User: The target is an archaeal NYN domain-containing protein.

Target sequence: MNTNIYKPESNDNINMLPGNPKGLPDESYSHETLVFIDANFLSKVSYHFGEGKYLVYDLIKFSNYLSKKQKLNCKDIFYYTAPPFMSEISKKDEENKIEGYSRFVNKLSKKGVIIREGRCQRLKIDDKYVYHQKAVDILLAMDLMKVPIKYPDIKKIILIASDSDFVPVIMSLEEEGIKTILYTYYEEKRNTNLSRSNYLIKSVHKYVKLNLEDFTSCPIIKDDSTHKNKGPEVGDKT

Starting minibinder: QVELTPAARESYEFLKSVDPRRREAMMDNLVALALSKARRAGASDPSEEALEMLAASPGDDPDIVALARRILARER

Folding the sequences together gives this model.
């Protein structure tokens, strides 16, 4: 008879060939997924549930938690971000944010999270400097389109986002046989920075509205409590 | 005067590695996304801003830039 001590998360998966490992039935065990995170969006949700403060939670536990709710095993976590906006007027507070950002991102990267950073560009408009984050969403869309080629065994992906600009890519994935599970959030009232995207919601195989319990179920372990998962602050861009 | 980020370089090499039909399909999606972003931001020249989002490196591959420009011209 089977046992409760099965431990598939260890290095044993590295040594297995595709197909039917450990004698299990066919496709019923193929439940790996990839988690793609729009960091700016997730930080807005965190700030919203924190009522003006960013929630403290473990991003890796969070990604695994959301995957398990879909009966999927998270293979890789992709985190799409950019450094915090920095103005020329204030230096002290912005230096602290940049240091915190760098420490957070480096720690995630060392734990195996795939970090994708867009570029910060400084422009001078009307005698003022404006900072633009470029390529963040382009990098995310590109990585989504790589899935059918780089991960031929992945049939479902998890996307944490709210931007309907991803709809064409999501539809393209569906044509390749890859289903998108969207974790998103929107407020019921209108004219907020967390508005509903009907096109995005209708384009995905399944969507789930995030709630506060999703974050509070994923606490940071005590000896790592100095690092927060609030994500980067985004510049003043549309 | 800006070097490619590691993520951008990886994506650039990936685009070069796939067959031309898949490359064009991927670029169609990227151009559509970049153009939507540029228009939402109120850019005075959305096609040029979209191209800057896509080709954000010194020494960009001229074939990829040319493909992006061709797709942008078609979307007009």
């Amino acid at each position: 008879m089977n046992t409760n001590i099965y431990k598939p998360e260890s290095n044993d998966n590295i040594n297995m060939l595709p197909g039917n490992p450990k004698g299990l039935p066919d496709e019923s065990y193929s439940h790996e997924t990839l988690v793609f995170i729009d960091a700016n969006f997730l930080s807005k949700v965190s700030y919203h549930f924190g009522e003006g403060k960013y929630l403290v939670y473990d991003l890796i536990k969070f990604s695994n938690y959301l995957s398990k709710k879909q009966k999927l095993n998270c293979k890789d976590i992709f985190y799409y971000t950019a450094p915090p906006f920095m103005s020329e007027i204030s230096k002290k507070d912005e230096e602290n944010k940049i240091e915190g950002y760098s420490r957070f991102v480096n720690k995630l990267s060392k734990k195996g999270v795939i970090i994708r950073e867009g570029r910060c560009q400084r422009l001078k408009i009307d005698d003022k400097y404006v900072y633009h984050q470029k390529a963040v969403d382009i990098l995310l869309a590109m990585d989504l389109m790589k899935v059918p080629i780089k991960y031929p065994d992945i049939k479902k992906i998890i996307l944490i986002a709210s931007d309907s600009d991803f709809v064409p890519v999501i539809m393209s994935l569906e044509e390749e046989g890859i289903k998108t599970i969207l974790y998103t959030y929107y407020e019921e009232k209108r004219n907020t920075n967390l508005s509903r995207s009907n096109y995005l919601i209708k384009s995905v195989h399944k969507y789930v509205k995030l709630n506060l319990e999703d974050f509070t179920s994923c606490p940071i372990i005590k000896d790592d409590s100095t690092h927060k998962n609030k994500g980067p602050e985004v510049g003043d861009k549309t | 005067q800006v070097e490619l980020t590691p993520a951008a370089r990886e994506s650039y090499e990936f685009l070069k590695s796939v067959d031309p039909r898949r490359r064009e399909a991927m670029m169609d999606n990227l151009v559509a996304l970049a153009l939507s972003k540029a228009r939402r931001a109120g850019a005075s020249d959305p096609s040029e801003e979209a191209l800057e989002m896509l080709a954000a490196s010194p020494g960009d591959d001229p074939d990829i830039v040319a493909l992006a420009r061709r797709i942008l011209a078609r979307e007009r």

Model: All structures and mutation effects here are computed predictions, not measurements.

User: What happens to binding when the binder carries Ala7Ile/Phe14Ser?

Model: Predicted binding deteriorates sharply, so the starting design remains the reference. Binder Phe14 lies against target Lys146, Ile149 and Lys150, whereas serine only grazes Lys146. Ile7 keeps alanine's contact with target Arg116 but loses Leu139, and binder Glu10 loses its salt bridge to Lys150. Either mutation could be responsible.

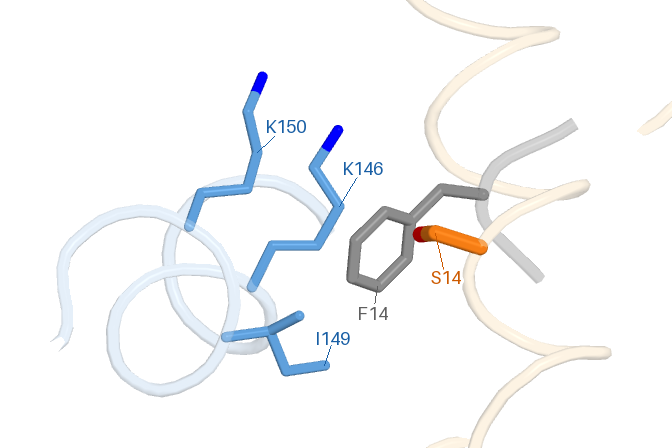
Phe14Ser, with the old side chain gray, the new one orange, and target Lys146, Ile149 and Lys150 blue. In every panel, a dashed line is a polar contact in that particular model; only those that persist from model to model count as bonds in the text.

User: Does Ser11Asn/Ser57Gly outperform the reference?

Model: Yes, it is predicted to, and it becomes the reference. Asn11, like serine, touches target Met142 and hydrogen-bonds to Lys146, while Gly57 gives up a faint contact with target Arg119. The benefit may be indirect: binder Glu10 gains a salt bridge to Lys146, Phe14 reaches Met142, and Ala56 meets Arg119.

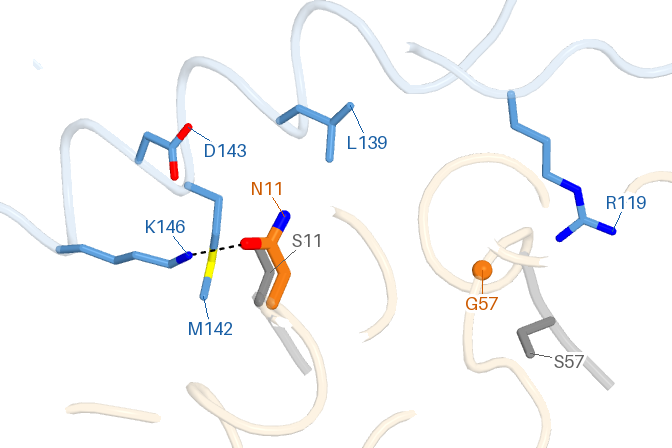
Ser11Asn/Ser57Gly with target Arg119, Met142 and Lys146.

User: With Arg22Trp/Met53Asp, does the binder become less sticky?

Model: Yes, much less sticky in the prediction, so neither mutation stays. Trp22 touches target Pro148, Ile149 and Glu176 but lacks arginine's salt bridge to Glu176. Asp53 trades methionine's packing against target Lys134 for a hydrogen bond to the Ala135 backbone. Binder Lys37 and Glu52 also lose salt bridges, which may contribute.

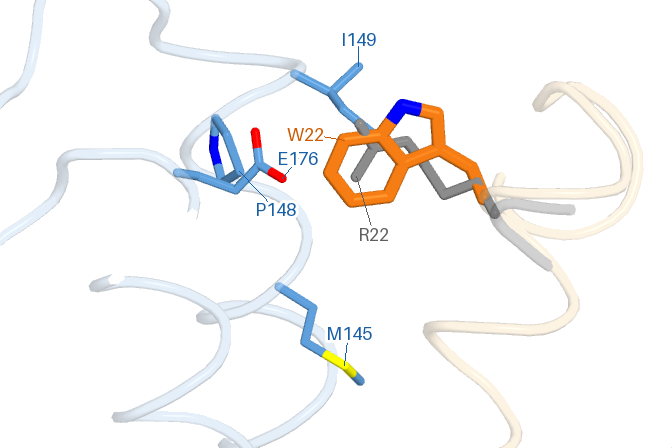
Arg22Trp with target Pro148, Ile149 and Glu176.

User: Would Glu10Asp/Met26Trp hold the target more firmly?

Model: No, the modelled hold is far weaker, and the reference stands. The shorter Asp10 loses glutamate's salt bridges to target Arg116, Lys146 and Lys150. Trp26 keeps methionine's contact with target Met145 but exchanges Met142 for Ile149, perhaps because a rigid ring fits less readily than a flexible chain.

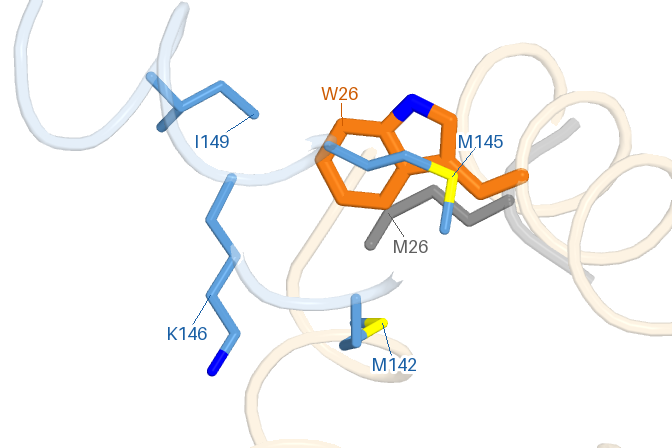
Met26Trp with target Met142, Met145 and Ile149.

User: True or false: Val2Gly/Glu52Asp would favor binding.

Model: False; predicted binding is about the same, and the mutant is set aside. Gly2 loses valine's contact with target Arg119, while Asp52 keeps the salt bridge to target Lys134 and adds one to Arg119. The loss and gain may cancel.

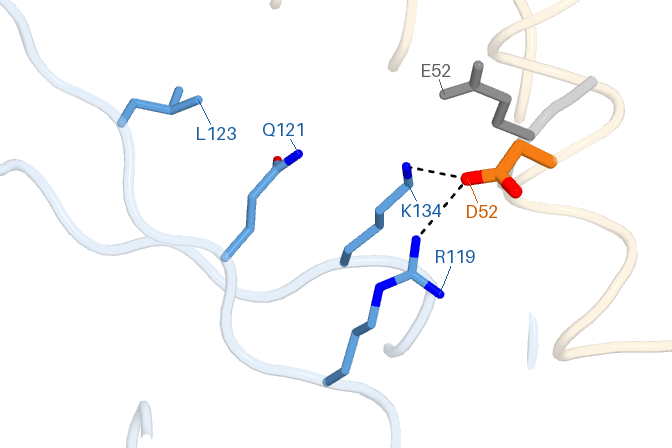
Glu52Asp with target Arg119 and Lys134.

User: What happens to binding with Glu52Gln/Pro58Val?

Model: It is predicted to improve, making this mutant the reference. Gln52 gives up the salt bridge to target Lys134 and only brushes Gln121 and His132. Proline had no stable contact, but Val58 rests against target Met142, which binder Phe14 now leaves. That new hydrophobic packing plausibly helps, though the two mutations' effects cannot be separated.

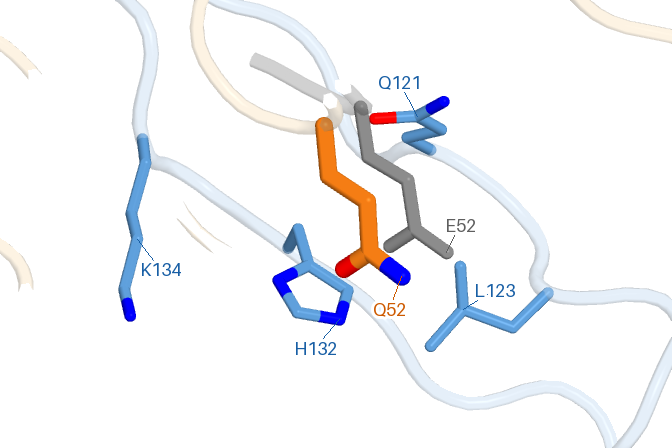
Glu52Gln with target Gln121, His132 and Lys134.

User: Does Val2Ile/Asn29Asp outperform this reference?

Model: No, they are predicted to perform alike, so the reference stays. Ile2 reaches target Arg119 and Gln121, where valine no longer had a lasting contact. Asp29 preserves asparagine's contacts with target Met145, Val169 and Ser172 and adds Pro168. The extra contacts bring no evident benefit.

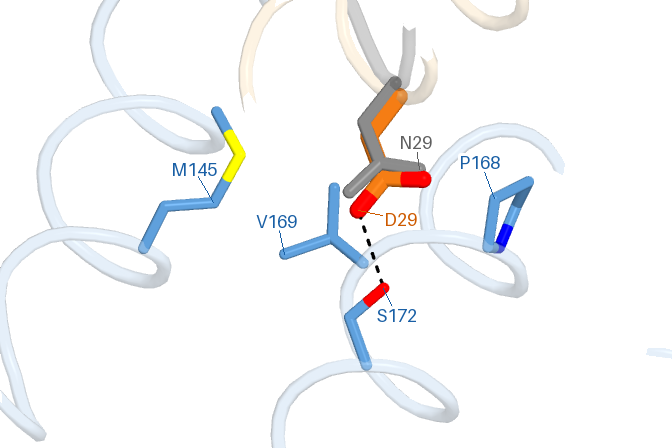
Asn29Asp with target Met145, Pro168, Val169 and Ser172.

User: Does Gln52Arg/Ala56Glu make the binder less sticky?

Model: No, it is expected to be about equally sticky, and is not kept. Glu56 forms a salt bridge to target Lys134, replacing alanine's glancing contacts, while Arg52 loses even glutamine's faint ones. Binder Met53 leaves Lys134, possibly offsetting the new pairing.

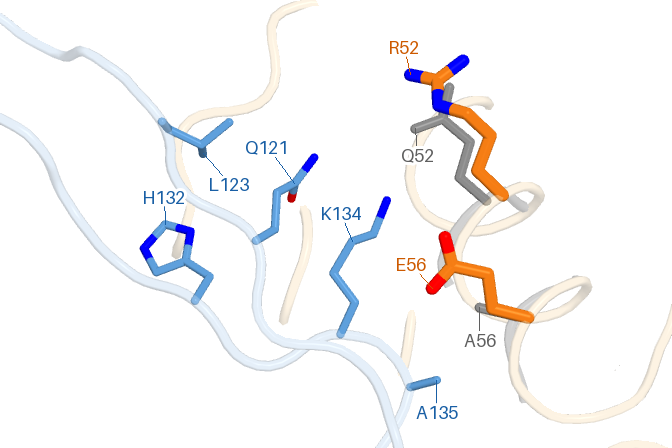
Gln52Arg/Ala56Glu with target Gln121, His132, Lys134 and Ala135.

User: Would Ala7Leu/Met53Val give a firmer hold?

Model: No, the computed hold is about as firm as before, and neither is adopted. Leu7 adds target Arg116 to alanine's Leu139 contact, but binder Glu10 loses its bridge to Arg116. Position 53 shifts from target Lys134 to Ile138, a reasonable hydrophobic partner for valine.

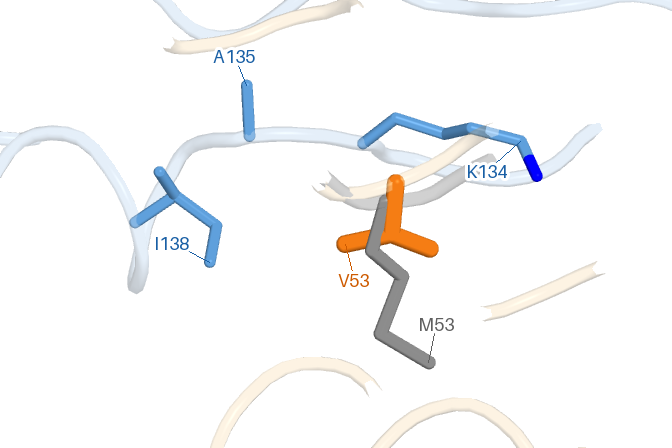
Met53Val with target Lys134, Ala135 and Ile138.

User: True or false: Ala7Asp/Arg40Asn would favor binding.

Model: False; modelled binding hardly changes, leaving the reference in place. Asp7 exchanges packing against target Leu139 for a salt bridge to Arg116. Asn40 loses arginine's bridges to target Asp163 and Asp165 and its hydrogen bond to Ser164. Either the changes balance or neither matters much.

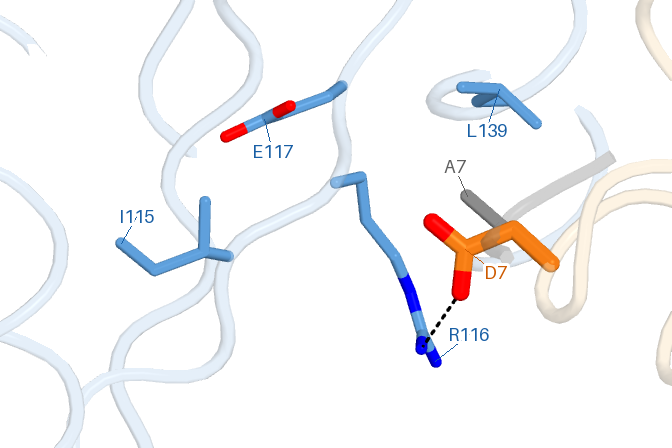
Ala7Asp with target Arg116 and Leu139.

User: How does binding respond to Leu15Lys/Gln52Val?

Model: It is predicted to deteriorate, so both are dropped. Lys15 still touches target Met142, as leucine did, but binder Leu30 and Val58 lose that contact. A charge may be unwelcome in this hydrophobic cluster. Position 52 remains peripheral, with valine just skimming target Lys134.

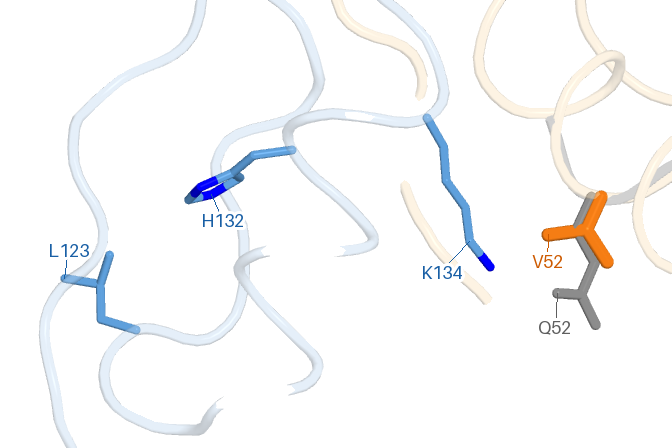
Gln52Val with target Leu123, His132 and Lys134.

User: Does Gln1Ser/Arg22Ile bind better than the reference?

Model: No, their predictions are similar, and the reference is retained. Position 1 has no steady contact either way. Ile22 loses arginine's salt bridge to target Glu176 and most of its contact with Ile149, suggesting that this bridge is dispensable and that its loss alone does not explain Arg22Trp/Met53Asp.

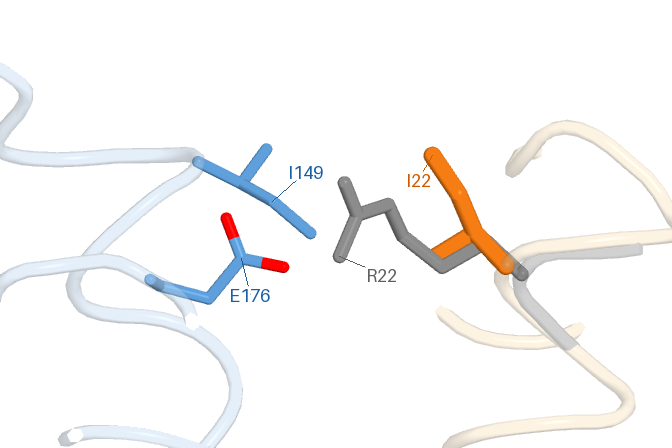
Arg22Ile with target Ile149 and Glu176.

User: Is the Phe14Tyr/Asn29Arg mutant less sticky?

Model: No, it is modelled as about equally sticky, and is not carried forward. Tyr14 keeps phenylalanine's contact with target Lys146 but loses Ile149 and Lys150. Arg29 touches target Met145 and Ser172, without asparagine's hydrogen bond or Val169 contact. New contacts from binder Thr5 to target Glu117 and Gly118 may compensate.

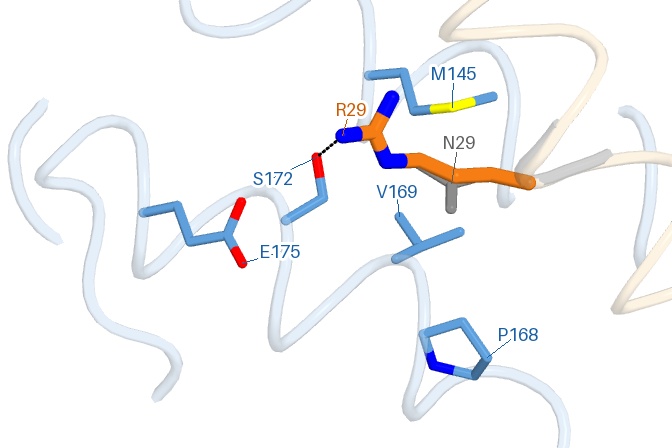
Asn29Arg with target Met145, Val169 and Ser172.

User: Would the binder grip more firmly with Glu10Met/Arg40Val?

Model: No, the predicted grip is much the same, so the reference continues. Met10 loses the salt bridges to target Arg116, Lys146 and Lys150, and Val40 those to Asp163 and Asp165. These pairings apparently add little, perhaps because exposed charges are also well satisfied by water. That casts suspicion on Trp26 in Glu10Asp/Met26Trp, without isolating it.

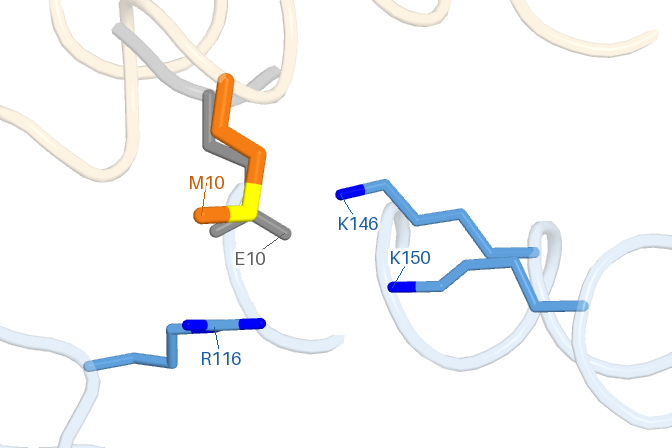
Glu10Met with target Arg116, Lys146 and Lys150.

User: True or false: Phe14Asp/Arg40Leu would favor binding.

Model: False; binding is expected to stay level, and neither is kept. Asp14 replaces the ring's broad packing with salt bridges to target Lys146 and Lys150, a possible compensation unavailable to serine. Leu40 gives up arginine's bridges and only grazes target Asp165 and Thr238.

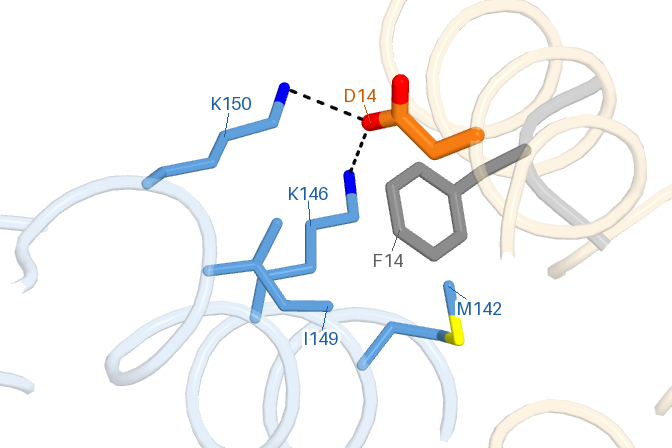
Phe14Asp with target Lys146, Ile149 and Lys150.

User: What does Val2Leu/Leu30Trp do to binding?

Model: Computed binding weakens, and the reference stands. Position 2 has no stable contact before or after. Trp30 adds target Ile138 to leucine's contacts with Met142 and Met145, but binder Leu15 and Met26 both lose Met142. The large ring may crowd its neighbors away.

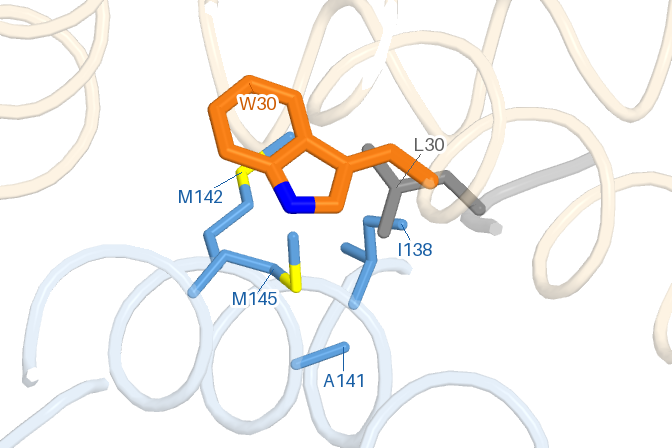
Leu30Trp with target Ile138, Met142 and Met145.

User: Does Leu15Lys/Glu49Asp outperform the reference?

Model: No, it is predicted to underperform and is discarded. Lys15 retains leucine's contact with target Met142, while the shorter Asp49 loses glutamate's salt bridge to target Lys134. Both mutants containing Lys15 fare worse, which points toward the lysine, although the lost bridge could also matter.

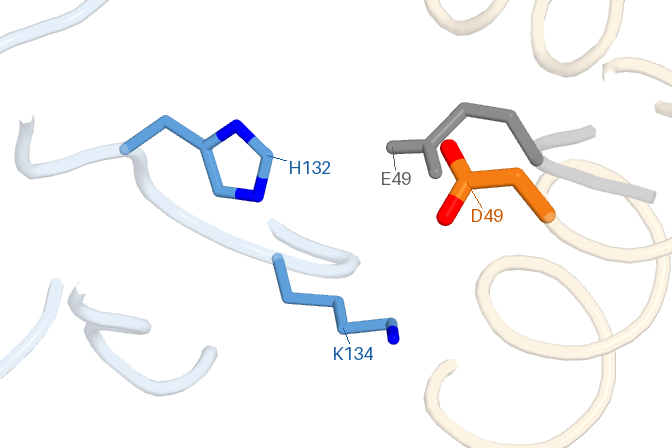
Glu49Asp with target His132 and Lys134.

User: Which design comes out best, and what does this target want?

Model: The best carries Ser11Asn/Glu52Gln/Ser57Gly/Pro58Val. It has a confidently modelled interface and is predicted to bind far better than the start.

Final sequence: QVELTPAARENYEFLKSVDPRRREAMMDNLVALALSKARRAGASDPSEEALQMLAAGVGDDPDIVALARRILARER

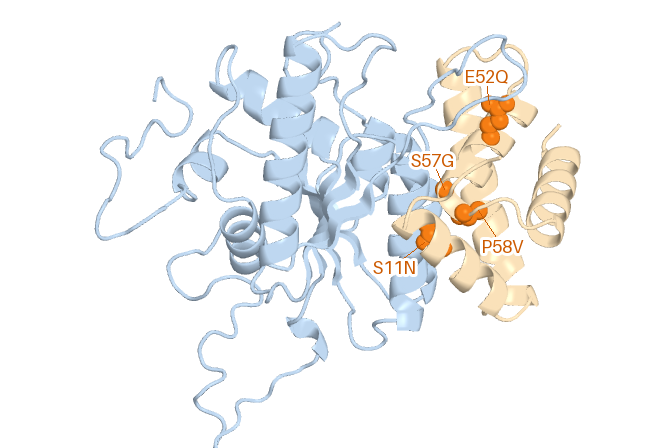
The final complex, with the target pale blue, the binder pale orange, and side chains that differ from the start as orange spheres.

The predictions favor aliphatic side chains around target Met142 and Met145, supplied by binder Leu15, Met26, Leu30 and Val58, with Leu33 against target Ile138 and Phe166. They also favor Asn11 together with Gly57, and Gln52 together with Val58.

Around this core, binder Asn11 and Asn29 hydrogen-bond to target Lys146 and Ser172, and binder Glu49 pairs with target Lys134. Binder Ser36 and Lys37 engage the acidic patch at target Asp165, though they, like Leu33, are untested. Position 14 appears to accept an aromatic or acidic side chain facing the target's lysines, while the salt bridges from positions 10, 22 and 40 look replaceable.

The predictions disfavor mutants with lysine at 15 or tryptophan at 22, 26 or 30, as well as Ala7Ile/Phe14Ser. Because every mutation comes with a partner, individual blame is inferred, but the pattern argues for keeping added charge and bulky rings out of the cluster around target Met142.